Substitutions in a minibinder against a DUF3617 family protein

The target was a DUF3617 family protein from a Verrucomicrobiota bacterium.

Target sequence: MNLNPGYIWKRGWAVLVLCMLALGSASARAGDFKFEAQLVWATDDEKSPDNKHKPVDEETRKVFENLPLKWKHFFEVKRETSTVSKGGSKKMAMSERCSIEIRHIEGQKFEVTLFGSKDKVCSKQTQTLEKGKSLVVGGNAPNKTAWLVVLKRIE

Starting binder sequence: GLEEVLKEIEKLIKERGAEEVKAVLNEAQDLLKEKGFSDELSGVSVQFVASDKDDKIVIVTLHIALKEVVVLLDLEIKTGEVRRRVTPKKNR

Backbone model:
Amino acid sequence: MNLNPGYIWKRGWAVLVLCMLALGSASARAGDFKFEAQLVWATDDEKSPDNKHKPVDEETRKVFENLPLKWKHFFEVKRETSTVSKGGSKKMAMSERCSIEIRHIEGQKFEVTLFGSKDKVCSKQTQTLEKGKSLVVGGNAPNKTAWLVVLKRIE
Amino acid sequence: GLEEVLKEIEKLIKERGAEEVKAVLNEAQDLLKEKGFSDELSGVSVQFVASDKDDKIVIVTLHIALKEVVVLLDLEIKTGEVRRRVTPKKNR
Repeated sequence: MNLNPGYIWKRGWAVLVLCMLALGSASARAGDFKFEAQLVWATDDEKSPDNKHKPVDEETRKVFENLPLKWKHFFEVKRETSTVSKGGSKKMAMSERCSIEIRHIEGQKFEVTLFGSKDKVCSKQTQTLEKGKSLVVGGNAPNKTAWLVVLKRIE
Repeated sequence: GLEEVLKEIEKLIKERGAEEVKAVLNEAQDLLKEKGFSDELSGVSVQFVASDKDDKIVIVTLHIALKEVVVLLDLEIKTGEVRRRVTPKKNR
């Protein structure tokens, strides 16, 4: 056991760390940005048409309670986390009828594009988004309901 | 023309405020359609800027997606001021 796995593993780890650092340096640089997107369905009815859609969690509910939204109930449809490289972009498919794209412009400035059915642009704007800041963007849906995307910059 | 409709929508947002977002969305969409912009209009949507830093500043932005541009009407909650921005739909 004098050639124990820990010693060999450390040499293998050094190689893996260099490969991971090289890949990370090429694809995930310091200053990359992390976002969490949450698709929410807003309604005045007490029930969701899909019983798999659960009420938004307490953190998200507090976000909506502090916003001037007039819908009575909010249901989470999907939540996804993604990373945007400096100068890059990322598009997240939140549903068949909703996608959100984040493009880094410069500094902490991002272009956020909301797509509806068939990738029709519904909303597009440039916004400074510091770490911890959120955007709520969305539009009308059938039967006086709405769909909303909560986009939070995590990093 | 479009300028007059946009000014009417800006007035609507300022008068109704953030408390009537559902009504503003519907009325803005109806006004644009009534004034002949149905074919150009891709949709009307709303954006809210929320901060967990407790600065209490919430911006409500109405997005009017037209054929080649998105018109943005920003309502700053604390001041009640409305500002217009225009951004192209295509990047660059």

All structures and outcomes described here were predicted by computation, and none was measured in an experiment.

Round 1 made the substitution N91H in a loop near the binder's C terminus. The starting design, which served as the first template, could not be placed reliably on the target, so N91 had no assignable partners. The predicted call on N91H was worse. The variant had no dependable placement either, leaving no contacts to explain the result, and asparagine was retained.

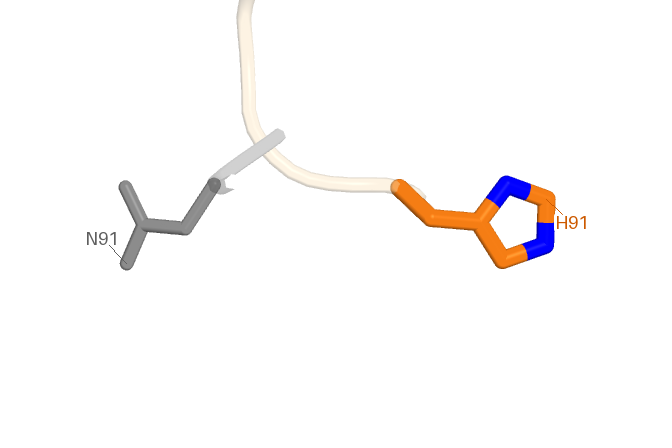
N91H is shown with the old binder laid onto the new pose, the old side chain gray and the new one orange, and no target residue (blue in other close-ups) near enough to draw. Only one of the repeated predictions is pictured each time, with dashes for its possible hydrogen bonds; the text follows the consensus of the predictions, so the two can differ.

Round 2 tested L72M in the binder's third strand, where the leucine's contacts were likewise undefined. The computed outcome of L72M was a less stable complex with the target. Methionine is more flexible than leucine, but with the binding mode still unresolved, no structural cause could be given. The template kept L72.

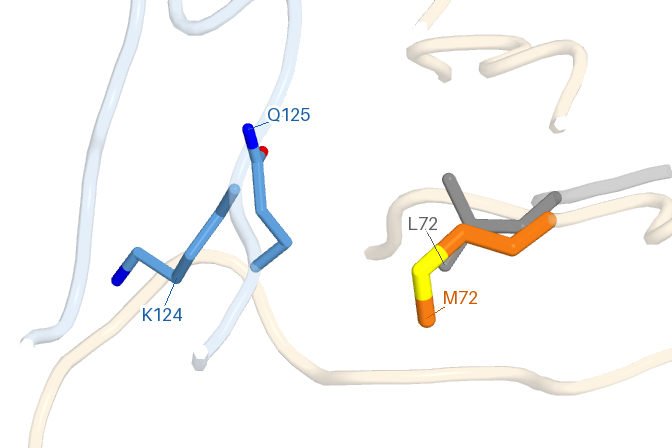
L72M is shown with target residues K124 and Q125.

Round 3 introduced V49L in the first strand, lengthening a valine that had no established contacts. For the V49L variant, the interface with the target was predicted to bind better. The binder now took up a well-defined position, with L49 resting against target L135. Leucine reaches farther than valine, and the added length probably allowed the two hydrophobic side chains to meet. This variant became the template.

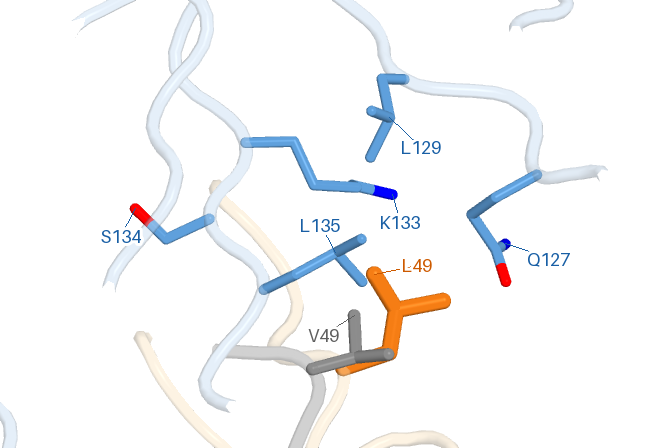
V49L is shown with target residues Q127, L129, K133, S134 and L135.

Round 4 made H63L in the second strand, where the histidine lay against target S123 and formed a hydrogen bond to it. The H63L variant showed greatly reduced predicted binding, and its position on the target became uncertain. A leucine side chain cannot form hydrogen bonds, so the loss of a polar partner for the serine was a likely cause. H63 stayed.

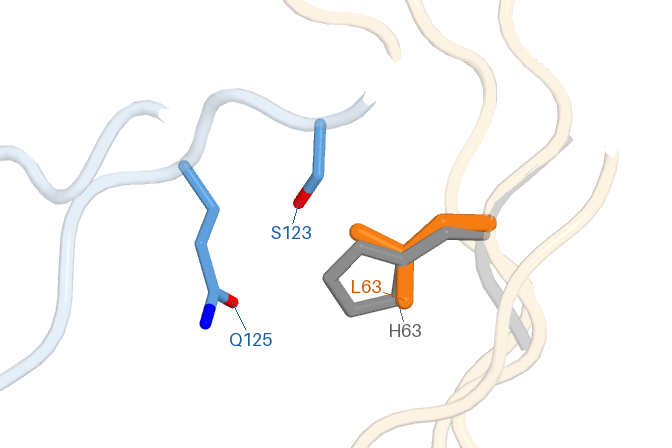
H63L is shown with target residues S123 and Q125.

Round 5 placed V46S in the first strand, at a valine whose backbone was hydrogen bonded to that of target G138. Our calculations indicated that V46S strongly disfavored complex formation. No reliable binding mode remained. Serine has the same backbone groups as valine but a weaker preference for strands, so it may have held them less well in pairing position. The substitution was dropped.

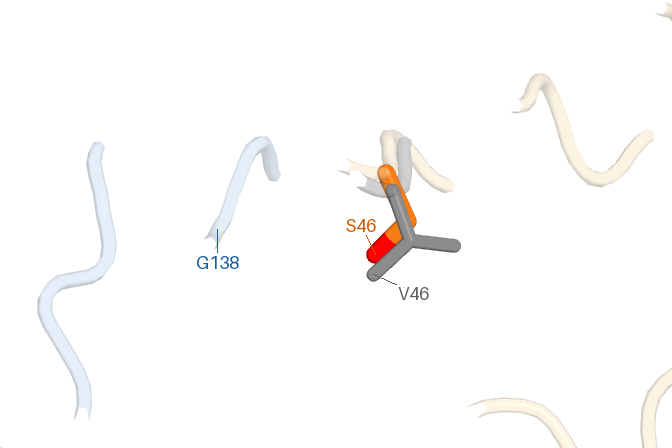
V46S is shown with target residue G138, the variant laid onto the earlier design's pose.

Round 6 tried V46Q, replacing the same valine opposite target G138 with a longer polar residue. The predicted call on V46Q was far worse, and again the binder could not be placed with confidence. Since both a small and a long polar side chain fared badly, the position probably depended on valine's branched, nonpolar character to support the backbone pairing. V46 was kept.

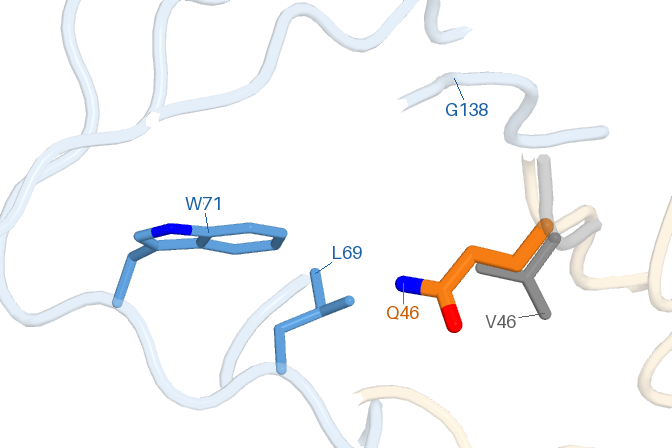
V46Q is shown with target residues L69, W71 and G138.

Round 7 made L49W at the first-strand leucine that contacted target L135. The modelled outcome of L49W was a severe destabilization of the complex. The variant had no trustworthy arrangement from which to read contacts, though the large, rigid double ring of tryptophan may have been hard to accommodate beside the paired strands. Leucine remained in the template.

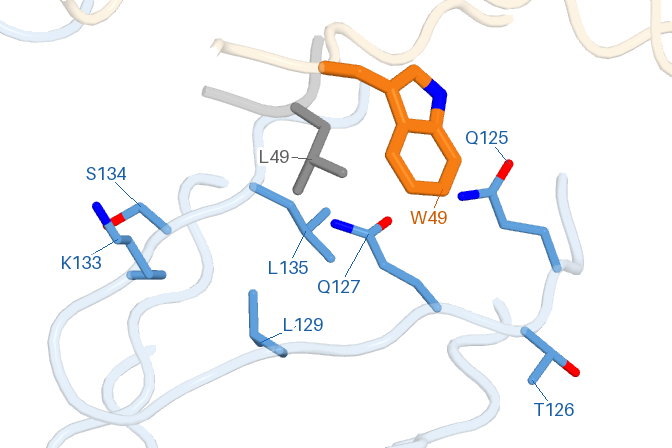
L49W is shown with target residues including Q125, Q127, L129, K133 and L135.

Round 8 tested Q47Y, also in the first strand. The glutamine formed a hydrogen bond to target Q125 while lying across target L135 and V137. For the Q47Y variant, the interface was predicted to bind far worse, and the defined binding mode was lost. Glutamine apparently suited this mixed surface, offering methylene groups to the hydrophobic residues and an amide to the polar one, in a geometry that tyrosine was unlikely to reproduce. Q47 was retained.

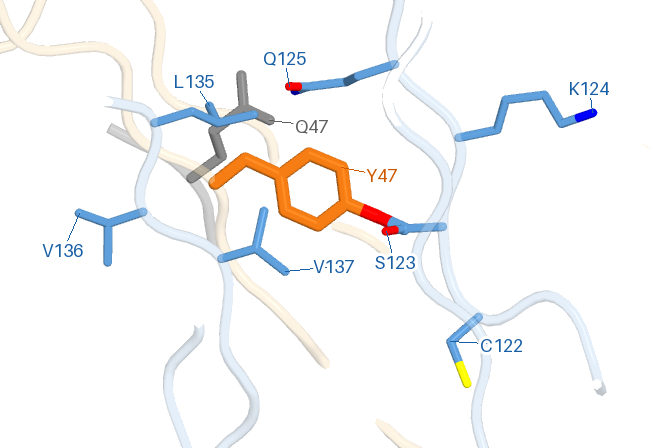
Q47Y is shown with target residues including Q125, L135 and V137.

Round 9 introduced A18E in a binder loop, where the alanine only grazed target P68. The A18E variant showed reduced binding in the prediction and had no secure placement. One plausible reason was that a longer, charged side chain fitted poorly beside the nonpolar proline, although so light a contact was thin evidence. The template was unchanged.

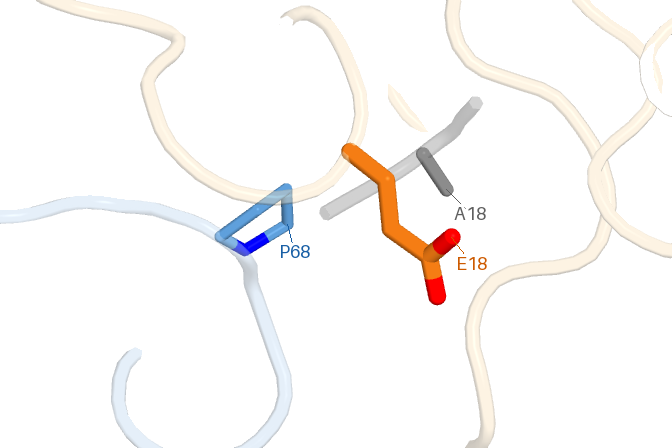
A18E is shown with target residue P68.

Round 10 made L25F in the second helix, at a leucine just within reach of target G138 and N140. Our calculations indicated that L25F disfavored complex formation. The phenylalanine nevertheless sat against target G139 and N140, so the contacts did not explain the decline. Fuller contact at one residue need not improve a whole complex, and L25 was kept.

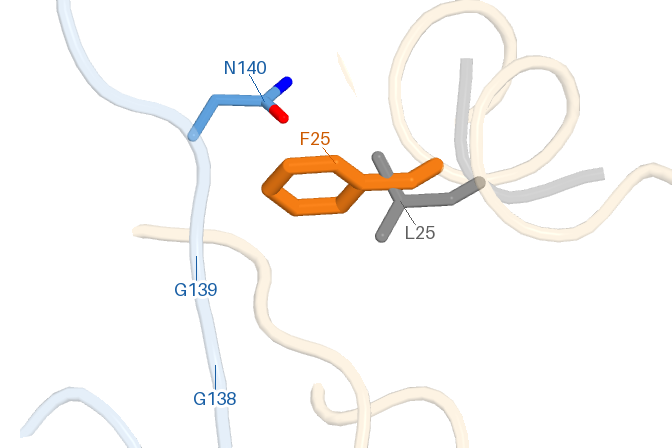
L25F is shown with target residues G138, G139 and N140.

Round 11 reversed a charge with K89E in the binder's C-terminal loop. The lysine lay along target V121 and hydrogen bonded to its backbone, while the lysine's own backbone bonded to target K124. The predicted call on K89E was far worse, with no dependable complex remaining. Lysine can donate a hydrogen bond to a backbone carbonyl and glutamate cannot, so the substitution may have released this end of the binder. It was not carried forward.

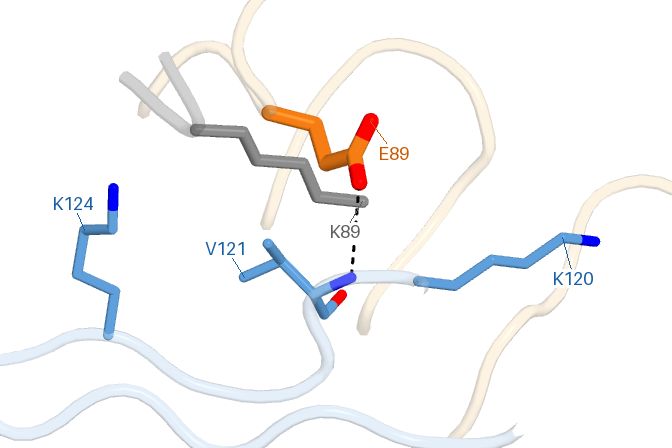
K89E is shown with target residues K120, V121 and K124.

Round 12 tested F48I in the first strand. The phenylalanine nestled among target L67, P68, L69 and V136, and its backbone paired with that of V136. The computed outcome of F48I was a destabilized complex, whose geometry could no longer be trusted. Isoleucine is hydrophobic and well suited to strands, so the likelier deficit was its shorter reach into a patch that the aromatic ring had covered. F48 stayed.

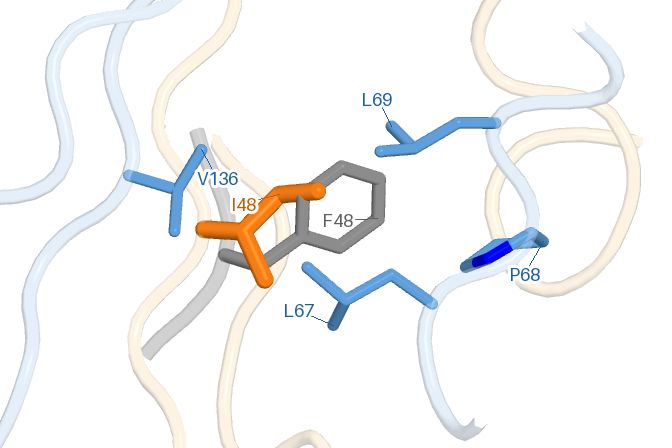
F48I is shown with target residues L67, P68, L69 and V136.

Round 13 made K22W in the second helix, where the lysine leaned on target W71. For the K22W variant, the interface was predicted to bind far better. The tryptophan contacted target L69, W71, G138, G139, A146 and L148 and formed a hydrogen bond to target N140. Elsewhere, binder H63 gained contact with target Q125. The broad indole ring probably covered a largely nonpolar surface that the slender, charged lysine had left open, with the glycines allowing close approach and the ring NH available for polar bonding. K22W joined V49L in the template.

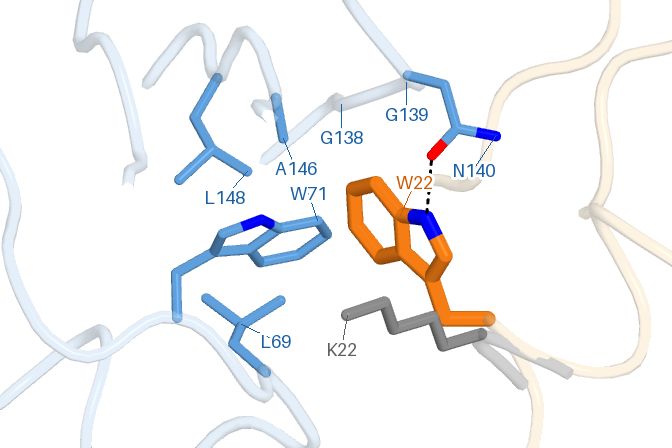
K22W is shown with target residues L69, W71, G138, G139, N140, A146 and L148.

Round 14 introduced D52E in the loop after the first strand, where the aspartate touched target G132 and K133. The D52E variant showed essentially unchanged predicted binding. The longer glutamate gave up those contacts and came near the like charge of target E130. That this cost so little suggested a tolerant position at the edge of the interface. The template kept D52.

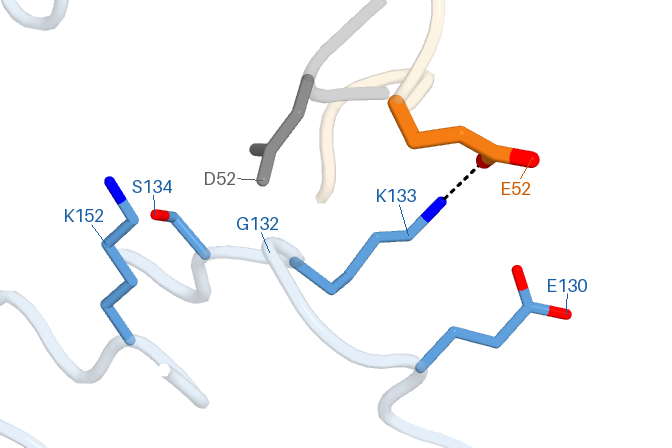
D52E is shown with target residues E130, G132, K133, S134 and K152.

Round 15 tested I57V, shortening a loop isoleucine that rested on target L67. Our calculations indicated that I57V was roughly neutral toward complex formation. The valine made only glancing contact with target N66 and L67, which implied that isoleucine's extra carbon contributed little. I57 was left in place.

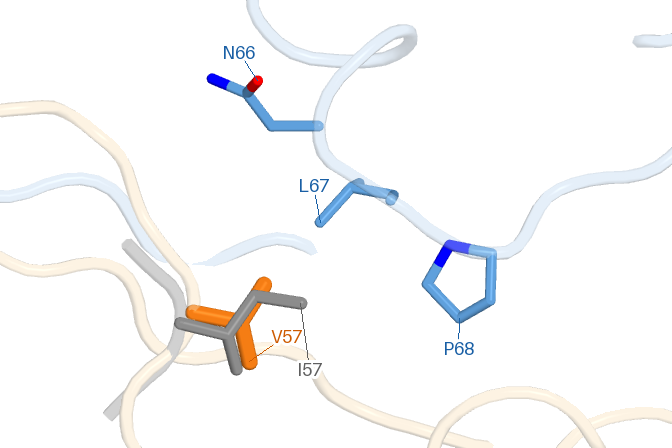
I57V is shown with target residues N66, L67 and P68.

Round 16 made F48M at the first-strand phenylalanine, which still engaged target L67, P68, L69 and V136. The predicted call on F48M was worse. Methionine preserved all these partners and the backbone bond to target V136, and binder I57 even gained contact with target P68, so the contacts alone did not account for the loss. Taken with F48I, the result suggested that a flat, rigid ring filled this patch better than either nonaromatic chain. Phenylalanine was retained.

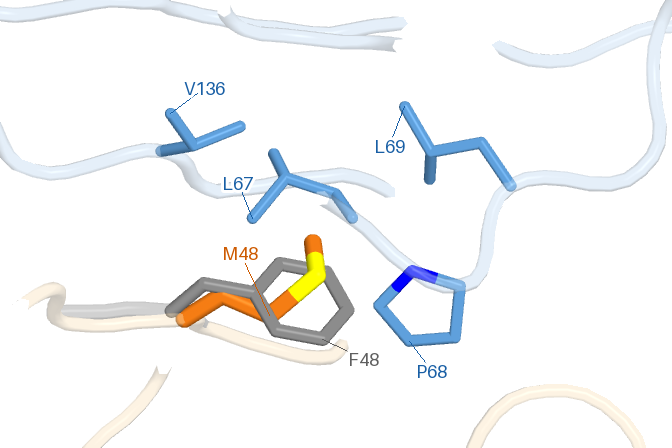
F48M is shown with target residues L67, P68, L69 and V136.

Round 17 placed A50L in the first strand, where the alanine lightly brushed target K133 and S134. The modelled outcome of A50L was a more stable complex. The leucine lay against target S134, and the two residues now shared a backbone hydrogen bond. Leucine favors strands more than alanine does and offers more nonpolar surface, so it may have steadied this end of the strand and extended its pairing with the target. A50L was added to the template.

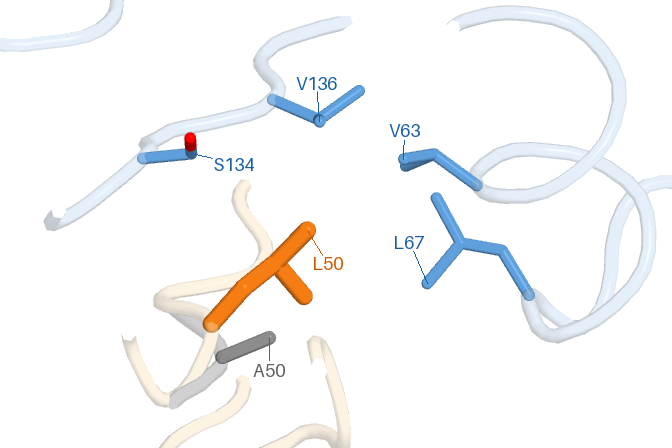
A50L is shown with target residues V63, L67, S134 and V136.

Round 18 tested L49Y at the neighboring leucine, which in this template contacted target Q127 and L135. For the L49Y variant, the interface was predicted to bind about the same. Tyrosine kept both partners, reached target K133 and hydrogen bonded to the backbone of target T128. Meanwhile binder D52 came close to target E130, and repulsion between them may have offset the gains. An aromatic ring could evidently fit at position 49, although the comparison with tryptophan was imperfect because the templates differed. L49 was kept.

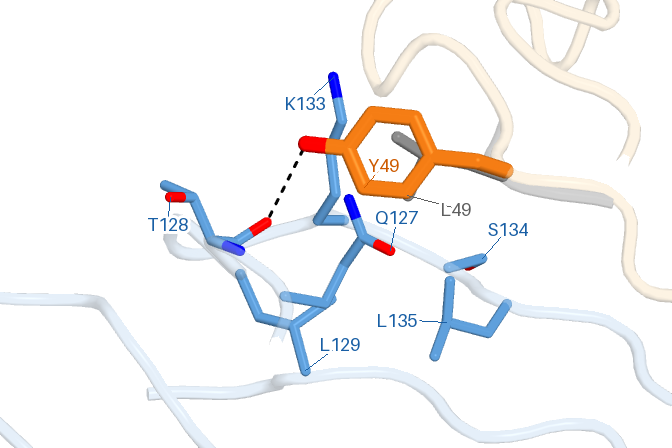
L49Y is shown with target residues Q127, T128, L129, K133, S134 and L135.

The best design overall was the template from round 17, which carried K22W, V49L and A50L. It had a confidently modelled interface and was predicted to bind far better than the starting design.

Final binder sequence: GLEEVLKEIEKLIKERGAEEVWAVLNEAQDLLKEKGFSDELSGVSVQFLLSDKDDKIVIVTLHIALKEVVVLLDLEIKTGEVRRRVTPKKNR

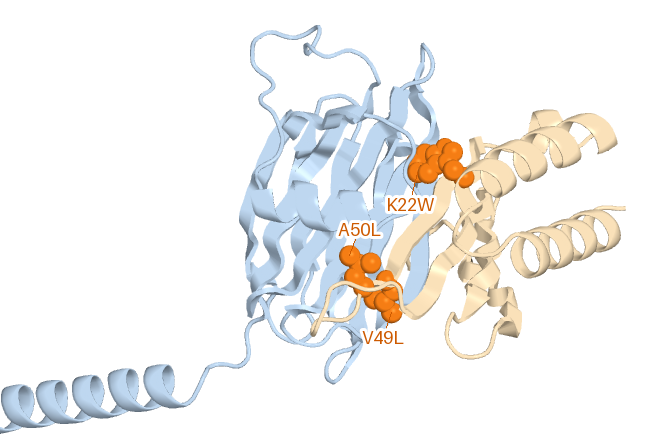
The whole final complex is shown with the target pale blue, the binder pale orange and the side chains that differ from the start as orange spheres.

Against this target, the predictions favored a binder strand that paired through its backbone at positions 46, 48 and 50 with target G138, V136 and S134. Along that strand they preferred a branched, nonpolar valine at 46, a glutamine at 47 to bond with target Q125, an aromatic phenylalanine at 48 for the patch around target L67 to L69, and leucine over alanine at 50. Position 49 called for enough length to reach target L135, which leucine and tyrosine supplied about equally well. The largest predicted gain came from tryptophan at binder position 22, covering the surface around target L69, W71 and L148. Histidine at 63 and lysine at 89 provided hydrogen bonds to target S123 and V121, while loop positions 52 and 57 tolerated conservative changes.

The predictions disfavored polar residues at binder position 46, loss of the ring at 48, leucine at 63, and glutamate at 18 or 89, as well as L72M and N91H in the starting design. They also argued against adding bulk indiscriminately, since the large ring that helped at position 22 had no counterpart in phenylalanine at 25, tyrosine at 47 or tryptophan at 49, each of which lowered predicted binding.